# Tuning a minibinder against prefoldin subunit alpha

The target is prefoldin subunit alpha from Thermoprotei, possibly one domain of it: MSEKIQIDAASLLQTIDRLEKYIESLKEIIGQLSERLMEVRAAIDGIKRVQEGGFSELMVSIDKHGNSLIRIKGEVEGKAIVHLGLGVYAENGFADAIKILEGREELIRSEIDRVSRELEQRTKEYERLQGLVYSLAAQK

The starting design is a 65-residue minibinder: NGQVFTPEEEAKLKEVKKEVLAYHRAILIKEYGGDDVTPEDLKEIDKQAAENLDEFVKNTRWIPA

Folding the sequences together gives this model.
């Protein structure tokens, strides 16, 4: 389909506006994925610290915001519980838990790379269309 | 292992196992060279990922909410 025989200025500016909003959404997605990546890295590092040093006393948050903590004393059992999705958790040894989290990290990194390439492509398209607008304005 | 689940729990576990398989596969792809992985490498990676999933299942106590 030769869909662009002629575009008026209003249509072109509308296209640029949609593209700009899409680019902003891609940046938001990358930010969210980067935050998740940092959380997964922190979980891996936390398990490794326990594996190396052990703990006989811990402060554990009762709620996800840390409004209430309890103090726990005891020996670390050498197992970790990892959320796998859909409310399903897996309890296994530290090595298996770390491996799963490293796999999750790798998938997040791959998704960041994919979205970053999309962002690069859309940014180049945006710049091209802005150049067209300047060209049309210069003809006047 | 010896855990018993309801049909709803079995469905959730099936989906979660797909994610665990993907995690093992991603690690193996990285170990085999990432973008340099050949189709022959992928066959071996998929076989190893399935074996790793089986071992993970044996070593895991599942907590399905």
């Amino acid at each position: 389909m030769s869909e662009k025989i002629q575009i008026d200025a209003a249509s072109l500016l509308q296209t640029i506006d949609r593209l700009e909003k899409y680019i902003e959404s891609l940046k938001e997605i990358i930010g969210q994925l980067s935050e998740r990546l940092m959380e997964v890295r922190a979980a891996i590092d936390g398990i490794k610290r326990v594996q190396e040093g052990g703990f006989s006393e811990l402060m554990v948050s009762i709620d996800k915001h840390g409004n209430s903590l309890i103090r726990i004393k005891g020996e670390v059992e050498g197992k970790a519980i990892v959320h796998l999705g859909l409310g399903v958790y897996a309890e296994n040894g530290f090595a298996d838990a770390i491996k799963i989290l490293e796999g999750r990290e790798e998938l997040i990194r791959s998704e960041i790379d994919r979205v970053s390439r999309e962002l690069e492509q859309r940014t180049k398209e945006y710049e091209r269309l802005q150049g067209l607008v300047y060209s049309l304005a210069a003809q006047k | 292992n010896g855990q018993v689940f309801t049909p709803e729990e079995e469905a959730k576990l099936k989906e979660v196992k797909k994610e665990v398989l993907a995690y093992h596969r991603a690690i193996l792809i990285k170990e085999y060279g990432g973008d340099d992985v050949t189709p022959e490498d992928l066959k071996e990676i998929d076989k190893q990922a399935a074996e790793n999933l089986d071992e993970f299942v044996k070593n895991t106590r599942w907590i399905p909410a």

The target's site has two parts. A stretch from Ile81 to Asn92 forms strands joined by a short loop, and a helical surface runs from Asp96 to Leu107. The binder lays its first helix across both, touches them with its second, and pairs its terminal strand with the target's. Below, residues numbered up to 65 are the binder's, and those from 81 onward are the target's.

All structures and binding effects here are computed, and none has been tested experimentally. Each step mutates the parent sequence, meaning the best design so far, and is compared with it.

## Step 1: Valine 16 to tyrosine

With valine 16 changed to tyrosine, predicted binding falls sharply. In the parent, this first-helix valine nestles against the target's Leu84 and Val88, whereas the variant has no reliable bound arrangement. A large ring with a polar tip probably does not fit this greasy spot. Val16 stays.

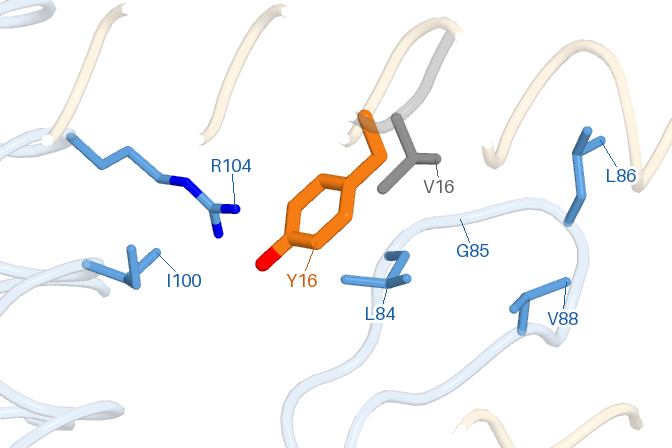
Valine 16 to tyrosine near Leu84 and Val88, with the old side chain gray, the new one orange and target residues blue. The close-ups each come from a single predicted structure, whose polar contacts are dashed; the text counts only contacts that most of the models share.

## Step 2: Alanine 22 to lysine, phenylalanine 56 to histidine

All told, the variant with alanine 22 to lysine and phenylalanine 56 to histidine is predicted to bind more weakly. Position 22, in the first helix, only grazes the target's Leu107 either way. In the second helix, Phe56 lies against Leu84 and Ile100. Histidine keeps Ile100, leaves Leu84, touches Asp96 and hydrogen-bonds to Asn92. A more polar ring may suit this hydrophobic patch less well, but the mutations are not separated. Both are dropped.

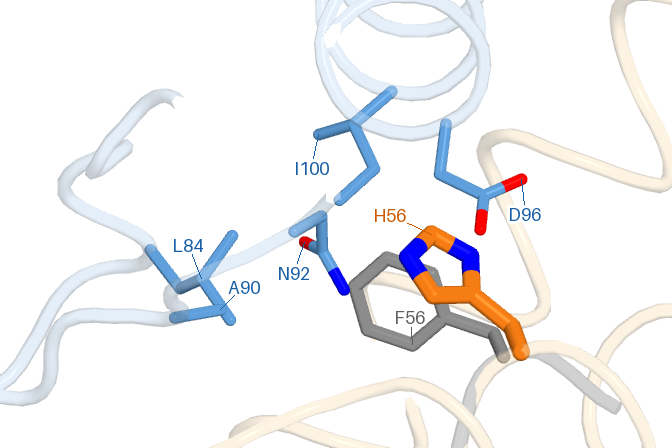
Phenylalanine 56 to histidine among the target's Leu84, Asn92, Asp96 and Ile100.

## Step 3: Lysine 12 to leucine, arginine 61 to leucine

Here's the deal with lysine 12 to leucine plus arginine 61 to leucine: the variant is expected to bind far worse. In the parent, Lys12 of the first helix leans on the target's Val88, while Arg61 of the strand makes a backbone hydrogen bond and a salt bridge with Glu91. The variant cannot be placed with confidence, and either lost charge could be involved. The parent is unchanged.

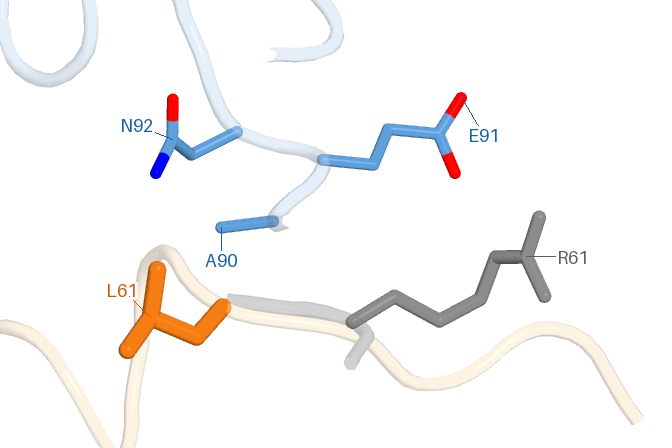
Arginine 61 to leucine, laid onto the parent's pose beside the target's Glu91.

## Step 4: Lysine 12 to phenylalanine

Now, when it comes to lysine 12 to phenylalanine, modeled binding gets much worse. The contact with the target's Val88 gives way to an uncertain complex. Lysine can lend its flexible carbon chain to a hydrophobic neighbor while keeping its charged tip in water, which neither phenylalanine nor leucine can do. That may explain the previous step too. Lys12 stays.

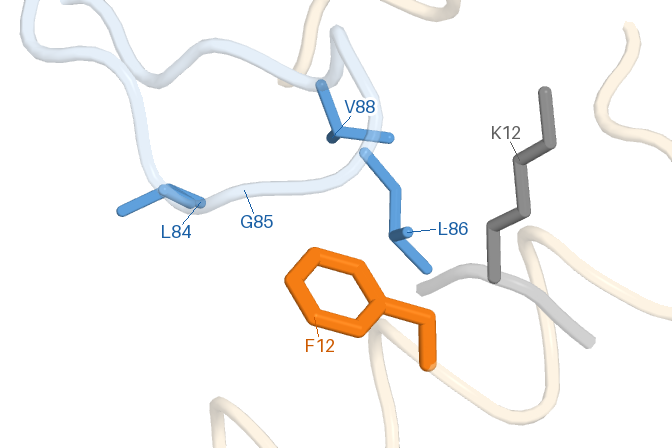
Lysine 12 to phenylalanine near the target's Leu86 and Val88.

## Step 5: Asparagine 1 to serine, histidine 24 to phenylalanine

With asparagine 1 to serine and histidine 24 to phenylalanine in place, predicted binding stays level. Position 1 has no lasting contact with the target in either form. At position 24 in the first helix, both rings rest on Lys99 and Ile100, so histidine's polarity appears dispensable. Neither mutation is kept.

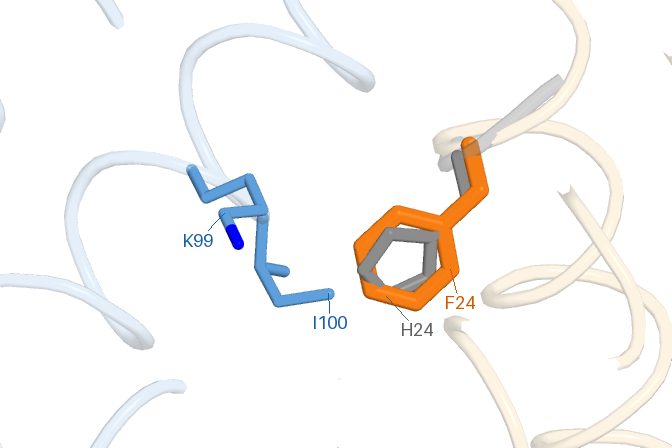
Histidine 24 to phenylalanine beside the target's Lys99 and Ile100.

## Step 6: Phenylalanine 56 to methionine, threonine 60 to valine

The variant with phenylalanine 56 to methionine and threonine 60 to valine is computed to bind far more weakly. Thr60, in the loop before the binder's strand, normally touches the target's Ala90 and hydrogen-bonds to Asn92. Valine has a similar shape but no hydroxyl, and methionine removes the ring that covers Leu84 and Ile100. Either loss could explain why no dependable complex emerges. Both mutations are discarded.

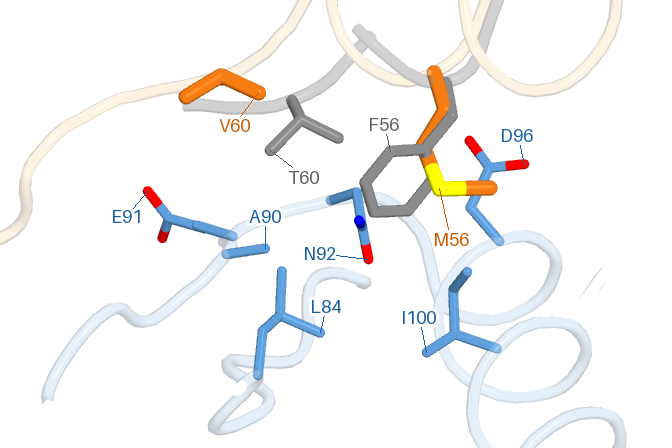
Phenylalanine 56 to methionine and threonine 60 to valine, laid onto the parent's pose near the target's Leu84, Ala90, Asn92 and Ile100.

## Step 7: Arginine 61 to histidine

Here's the picture for arginine 61 to histidine: the variant is expected to bind about the same. The salt bridge to the target's Glu91 disappears, while the backbone hydrogen bond survives. Strand pairing seems to matter more here than charge, which shifts suspicion in step 3 toward position 12. The parent keeps Arg61.

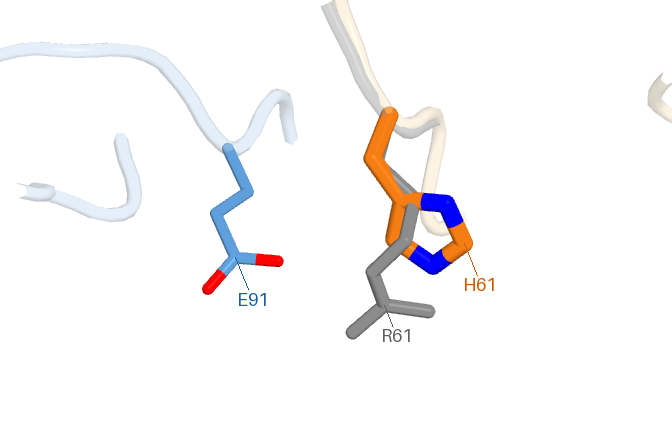
Arginine 61 to histidine opposite the target's Glu91.

## Step 8: Tyrosine 23 to aspartate

When it comes to tyrosine 23 to aspartate, modeled binding stays where it was. From the first helix, tyrosine spans the target's Ile100, Gly103, Arg104 and Leu107, and hydrogen-bonds to Arg104. The shorter aspartate loses Leu107 but forms a salt bridge with Arg104, which plausibly offsets the missing ring. Tyr23 stays.

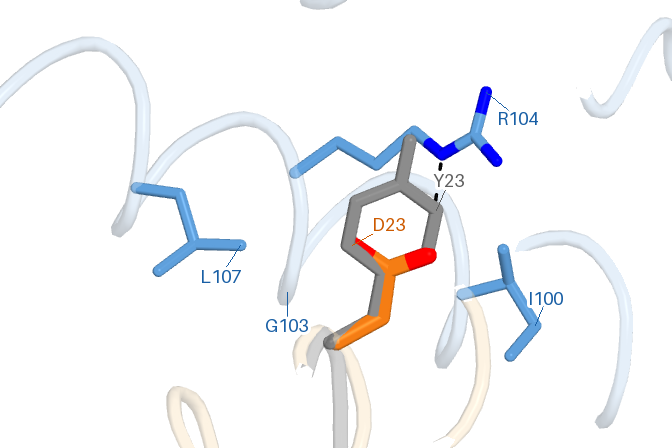
Tyrosine 23 to aspartate facing the target's Ile100, Gly103, Arg104 and Leu107.

## Step 9: Isoleucine 27 to leucine, asparagine 59 to lysine

With isoleucine 27 to leucine and asparagine 59 to lysine in place, predicted binding rises. Leu27, in the first helix, keeps isoleucine's contacts with the target's Glu102 and Gly103 and also reaches Lys99. In the second helix, Asn59 only skims Glu91, Asn92 and Asp96, whereas the longer, positive lysine forms a salt bridge with Asp96. Better fit and charge pairing could each contribute. Both mutations enter the parent sequence.

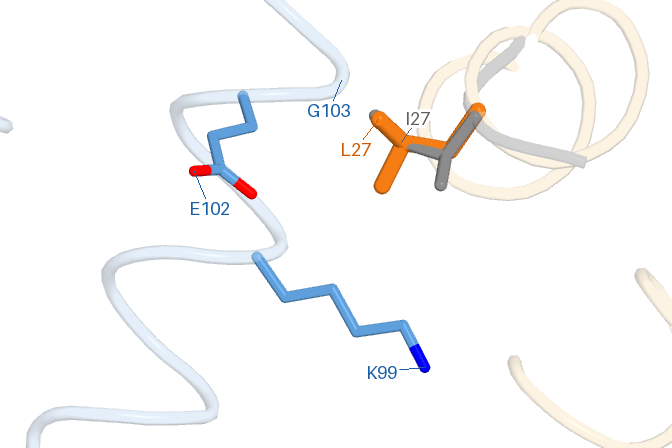
Isoleucine 27 to leucine against the target's Lys99, Glu102 and Gly103.

## Step 10: Valine 16 to isoleucine, valine 20 to leucine

All told, the variant with valine 16 to isoleucine and valine 20 to leucine is predicted to bind more weakly. Ile16 still meets the target's Leu84 and Val88, and Leu20 adds Ile100 to its Leu84 contact. Elsewhere, the binder's Glu15 loses Leu86 and Trp62 loses Val88. Extra bulk at either position may nudge the first helix out of a close fit, echoing step 1. Both valines stay.

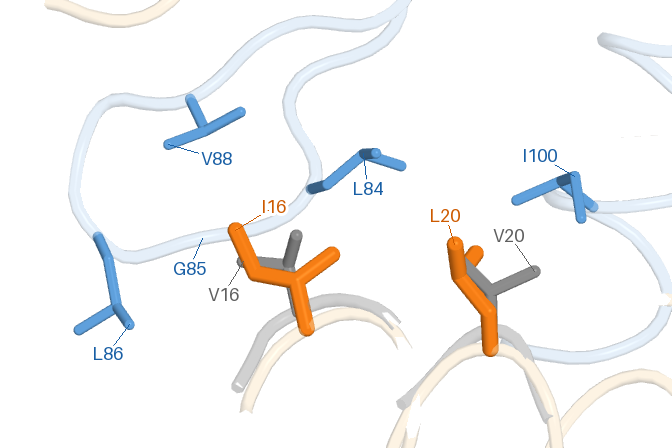
Valine 16 to isoleucine and valine 20 to leucine around the target's Leu84, Val88 and Ile100.

## Step 11: Proline 64 to phenylalanine

Here's the deal with proline 64 to phenylalanine: the variant is expected to bind better. Proline, in the binder's strand, only brushes the target's Gly87 and Val88, while phenylalanine settles against Val88. The side-chain contact with Tyr89 also passes from Ile63 to Ala65. The ring probably buries more hydrophobic surface, and removing proline may let the strand adopt a more favorable shape. Phe64 joins the parent sequence.

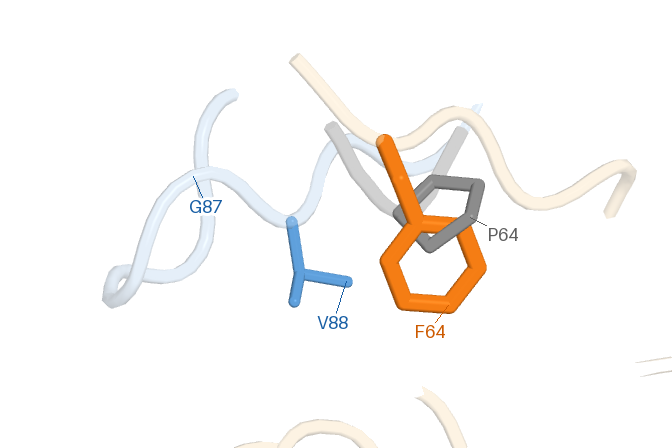
Proline 64 to phenylalanine beside the target's Gly87 and Val88.

## Step 12: Alanine 65 to valine

Now, when it comes to alanine 65 to valine, modeled binding holds steady. Either terminal residue makes a backbone hydrogen bond with the target's Gly87 and touches Tyr89, so the added methyl groups seem to find little more to do. Ala65 stays.

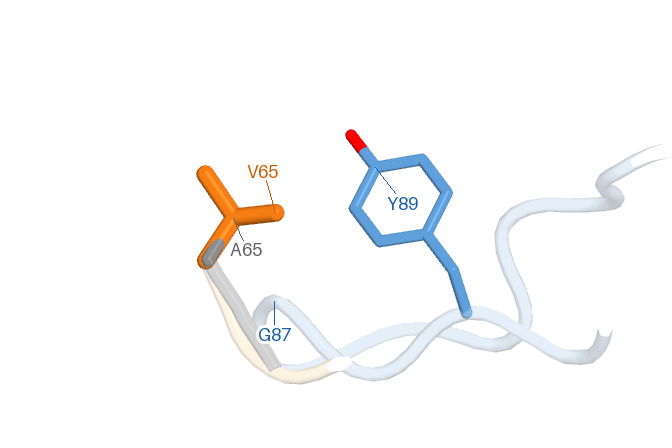
Alanine 65 to valine next to the target's Gly87 and Tyr89.

## Step 13: Isoleucine 63 to leucine

With isoleucine 63 changed to leucine, predicted binding falls steeply. Ile63 sits against the target's Ile81 and pairs its backbone with Tyr89, but the leucine variant has no convincing placement. Isoleucine branches next to the backbone, a shape that favors strands, so moving the branch outward may disturb both pairing and fit. Ile63 stays.

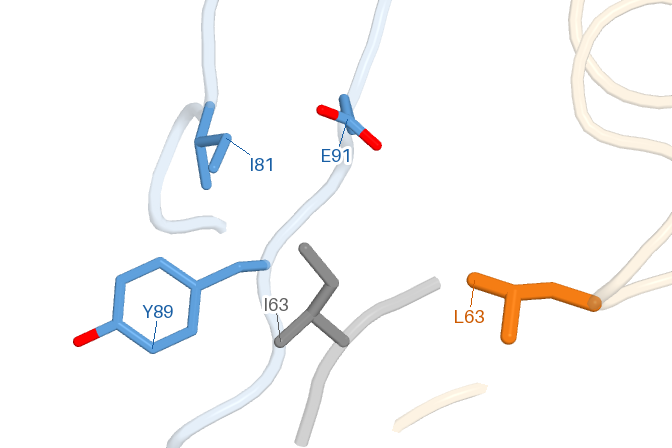
Isoleucine 63 to leucine, laid onto the parent's pose near the target's Ile81 and Tyr89.

## Step 14: Tryptophan 62 to phenylalanine

Overall, the tryptophan 62 to phenylalanine variant is computed to bind no differently. This strand tryptophan covers the target's Leu84 and Val88. Phenylalanine keeps only Leu84, while the binder's Val16 picks up Gly85 and Leu86. A smaller aromatic ring apparently suffices, so losing this Val88 contact is unlikely to explain step 10 alone. Trp62 stays.

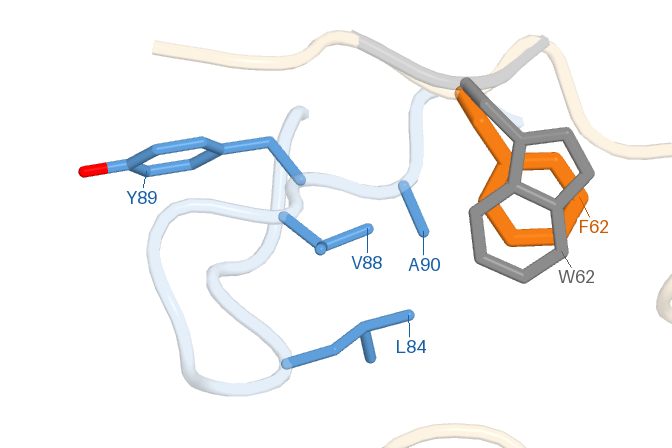
Tryptophan 62 to phenylalanine over the target's Leu84 and Val88.

## Step 15: Tyrosine 23 to aspartate

Here's how tyrosine 23 to aspartate fares in the current parent: it is expected to bind about the same. As before, aspartate gives up the target's Leu107 and turns the hydrogen bond with Arg104 into a salt bridge. The trade again looks even, and Tyr23 remains.

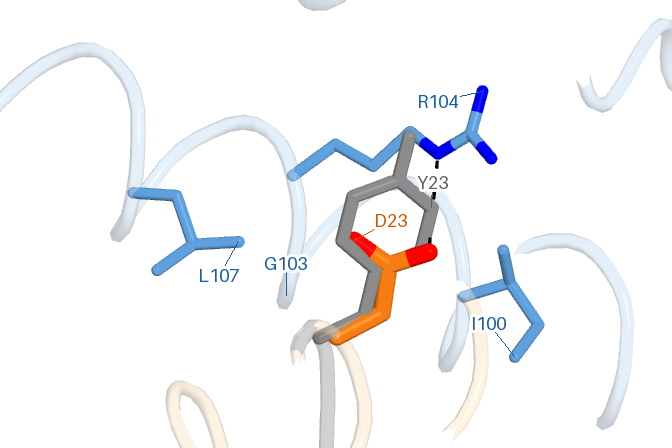
Tyrosine 23 to aspartate near the target's Arg104 and Leu107.

## Step 16: Arginine 61 to histidine

When it comes to arginine 61 to histidine in this parent, modeled binding stays where it was. Arginine here already lacks its salt bridge to the target's Glu91. Histidine preserves the backbone hydrogen bond and rests against Glu91, without evident benefit. Arg61 remains.

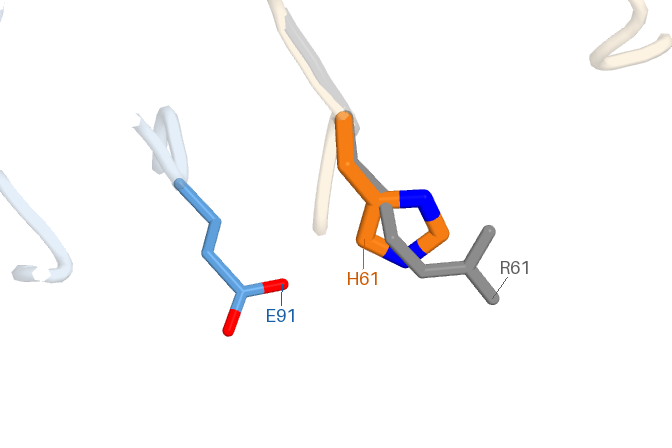
Arginine 61 to histidine alongside the target's Glu91.

## Step 17: Tryptophan 62 to asparagine

With tryptophan 62 changed to asparagine, predicted binding drops sharply. The parent's contacts with the target's Leu84 and Val88 give way to a complex too uncertain to interpret. Since phenylalanine is tolerated, the likely problem is that a small polar side chain cannot cover this hydrophobic patch. Trp62 is retained.

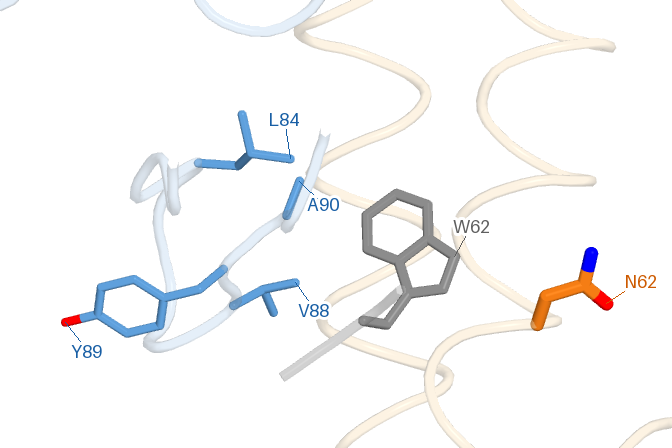
Tryptophan 62 to asparagine, laid onto the parent's pose by the target's Leu84 and Val88.

## Step 18: Lysine 30 to leucine

All told, the lysine 30 to leucine variant is predicted to bind no differently. Lys30, in the first helix, lies against the target's Glu106 and forms a salt bridge with it. Leucine keeps the contact without the charge. Salt bridges exposed to water often add little, which may be the case here. Lys30 stays.

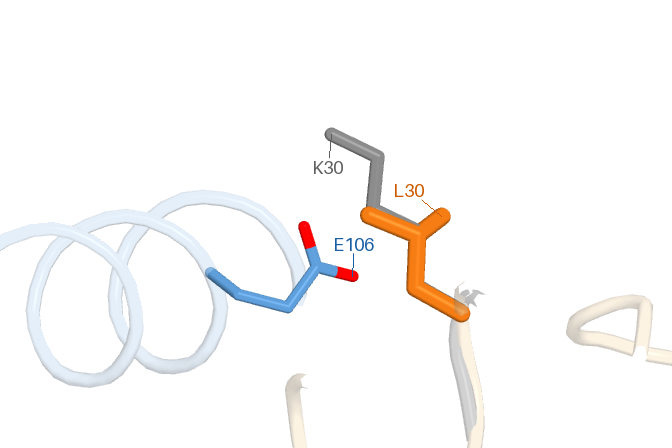
Lysine 30 to leucine beside the target's Glu106.

## Step 19: Lysine 30 to leucine, arginine 61 to histidine

Here's the deal with lysine 30 to leucine plus arginine 61 to histidine: the variant is expected to bind about the same. Leu30 touches the target's Glu106 without a salt bridge, and His61 rests on Glu91 with the backbone bond intact. Even together, these positive charges appear dispensable. The parent is unchanged.

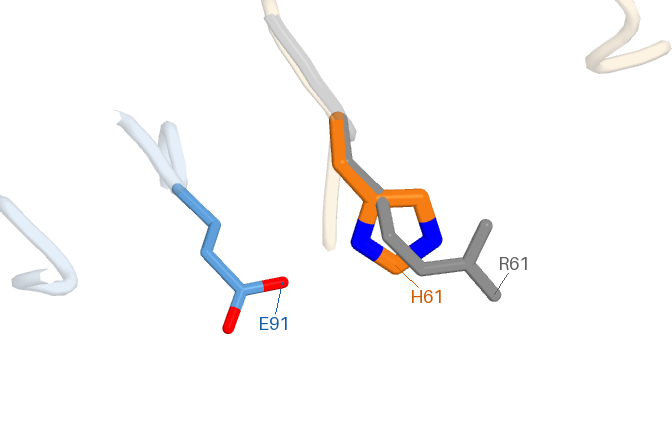
Arginine 61 to histidine next to the target's Glu91.

## What this target wants from a binder

The best design comes from step 11 and carries isoleucine 27 to leucine, asparagine 59 to lysine and proline 64 to phenylalanine. It is predicted to bind far better than the starting design, with a confidently modeled interface.

Its sequence is: NGQVFTPEEEAKLKEVKKEVLAYHRALLIKEYGGDDVTPEDLKEIDKQAAENLDEFVKKTRWIFA

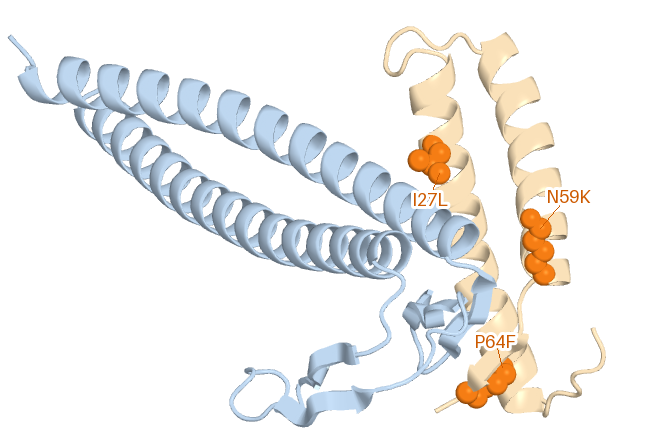
The final complex, with the target pale blue, the binder pale orange and side chains that differ from the start as orange spheres.

The predictions favor a binder strand that pairs with the target's Gly87, Tyr89 and Glu91, backed by close hydrophobic packing over Leu84 and Val88. They favor an aromatic ring at binder position 62, isoleucine at 63 and phenylalanine at 64, with compact valines at 16 and 20 and a flexible lysine at 12. Phe56 and Thr60 are best left alone, although neither is tested singly.

Along the target's helix, the models prefer Leu27 together with Lys59, which pairs with Asp96. Position 23 accepts tyrosine or aspartate as a partner for Arg104, while positions 24, 30, 61 and 65 each allow some variation.

The changes to avoid, by these predictions, are extra bulk around binder positions 16 and 20, a hydrophobic replacement at 12, a small polar residue at 62, and even the modest change to leucine at 63.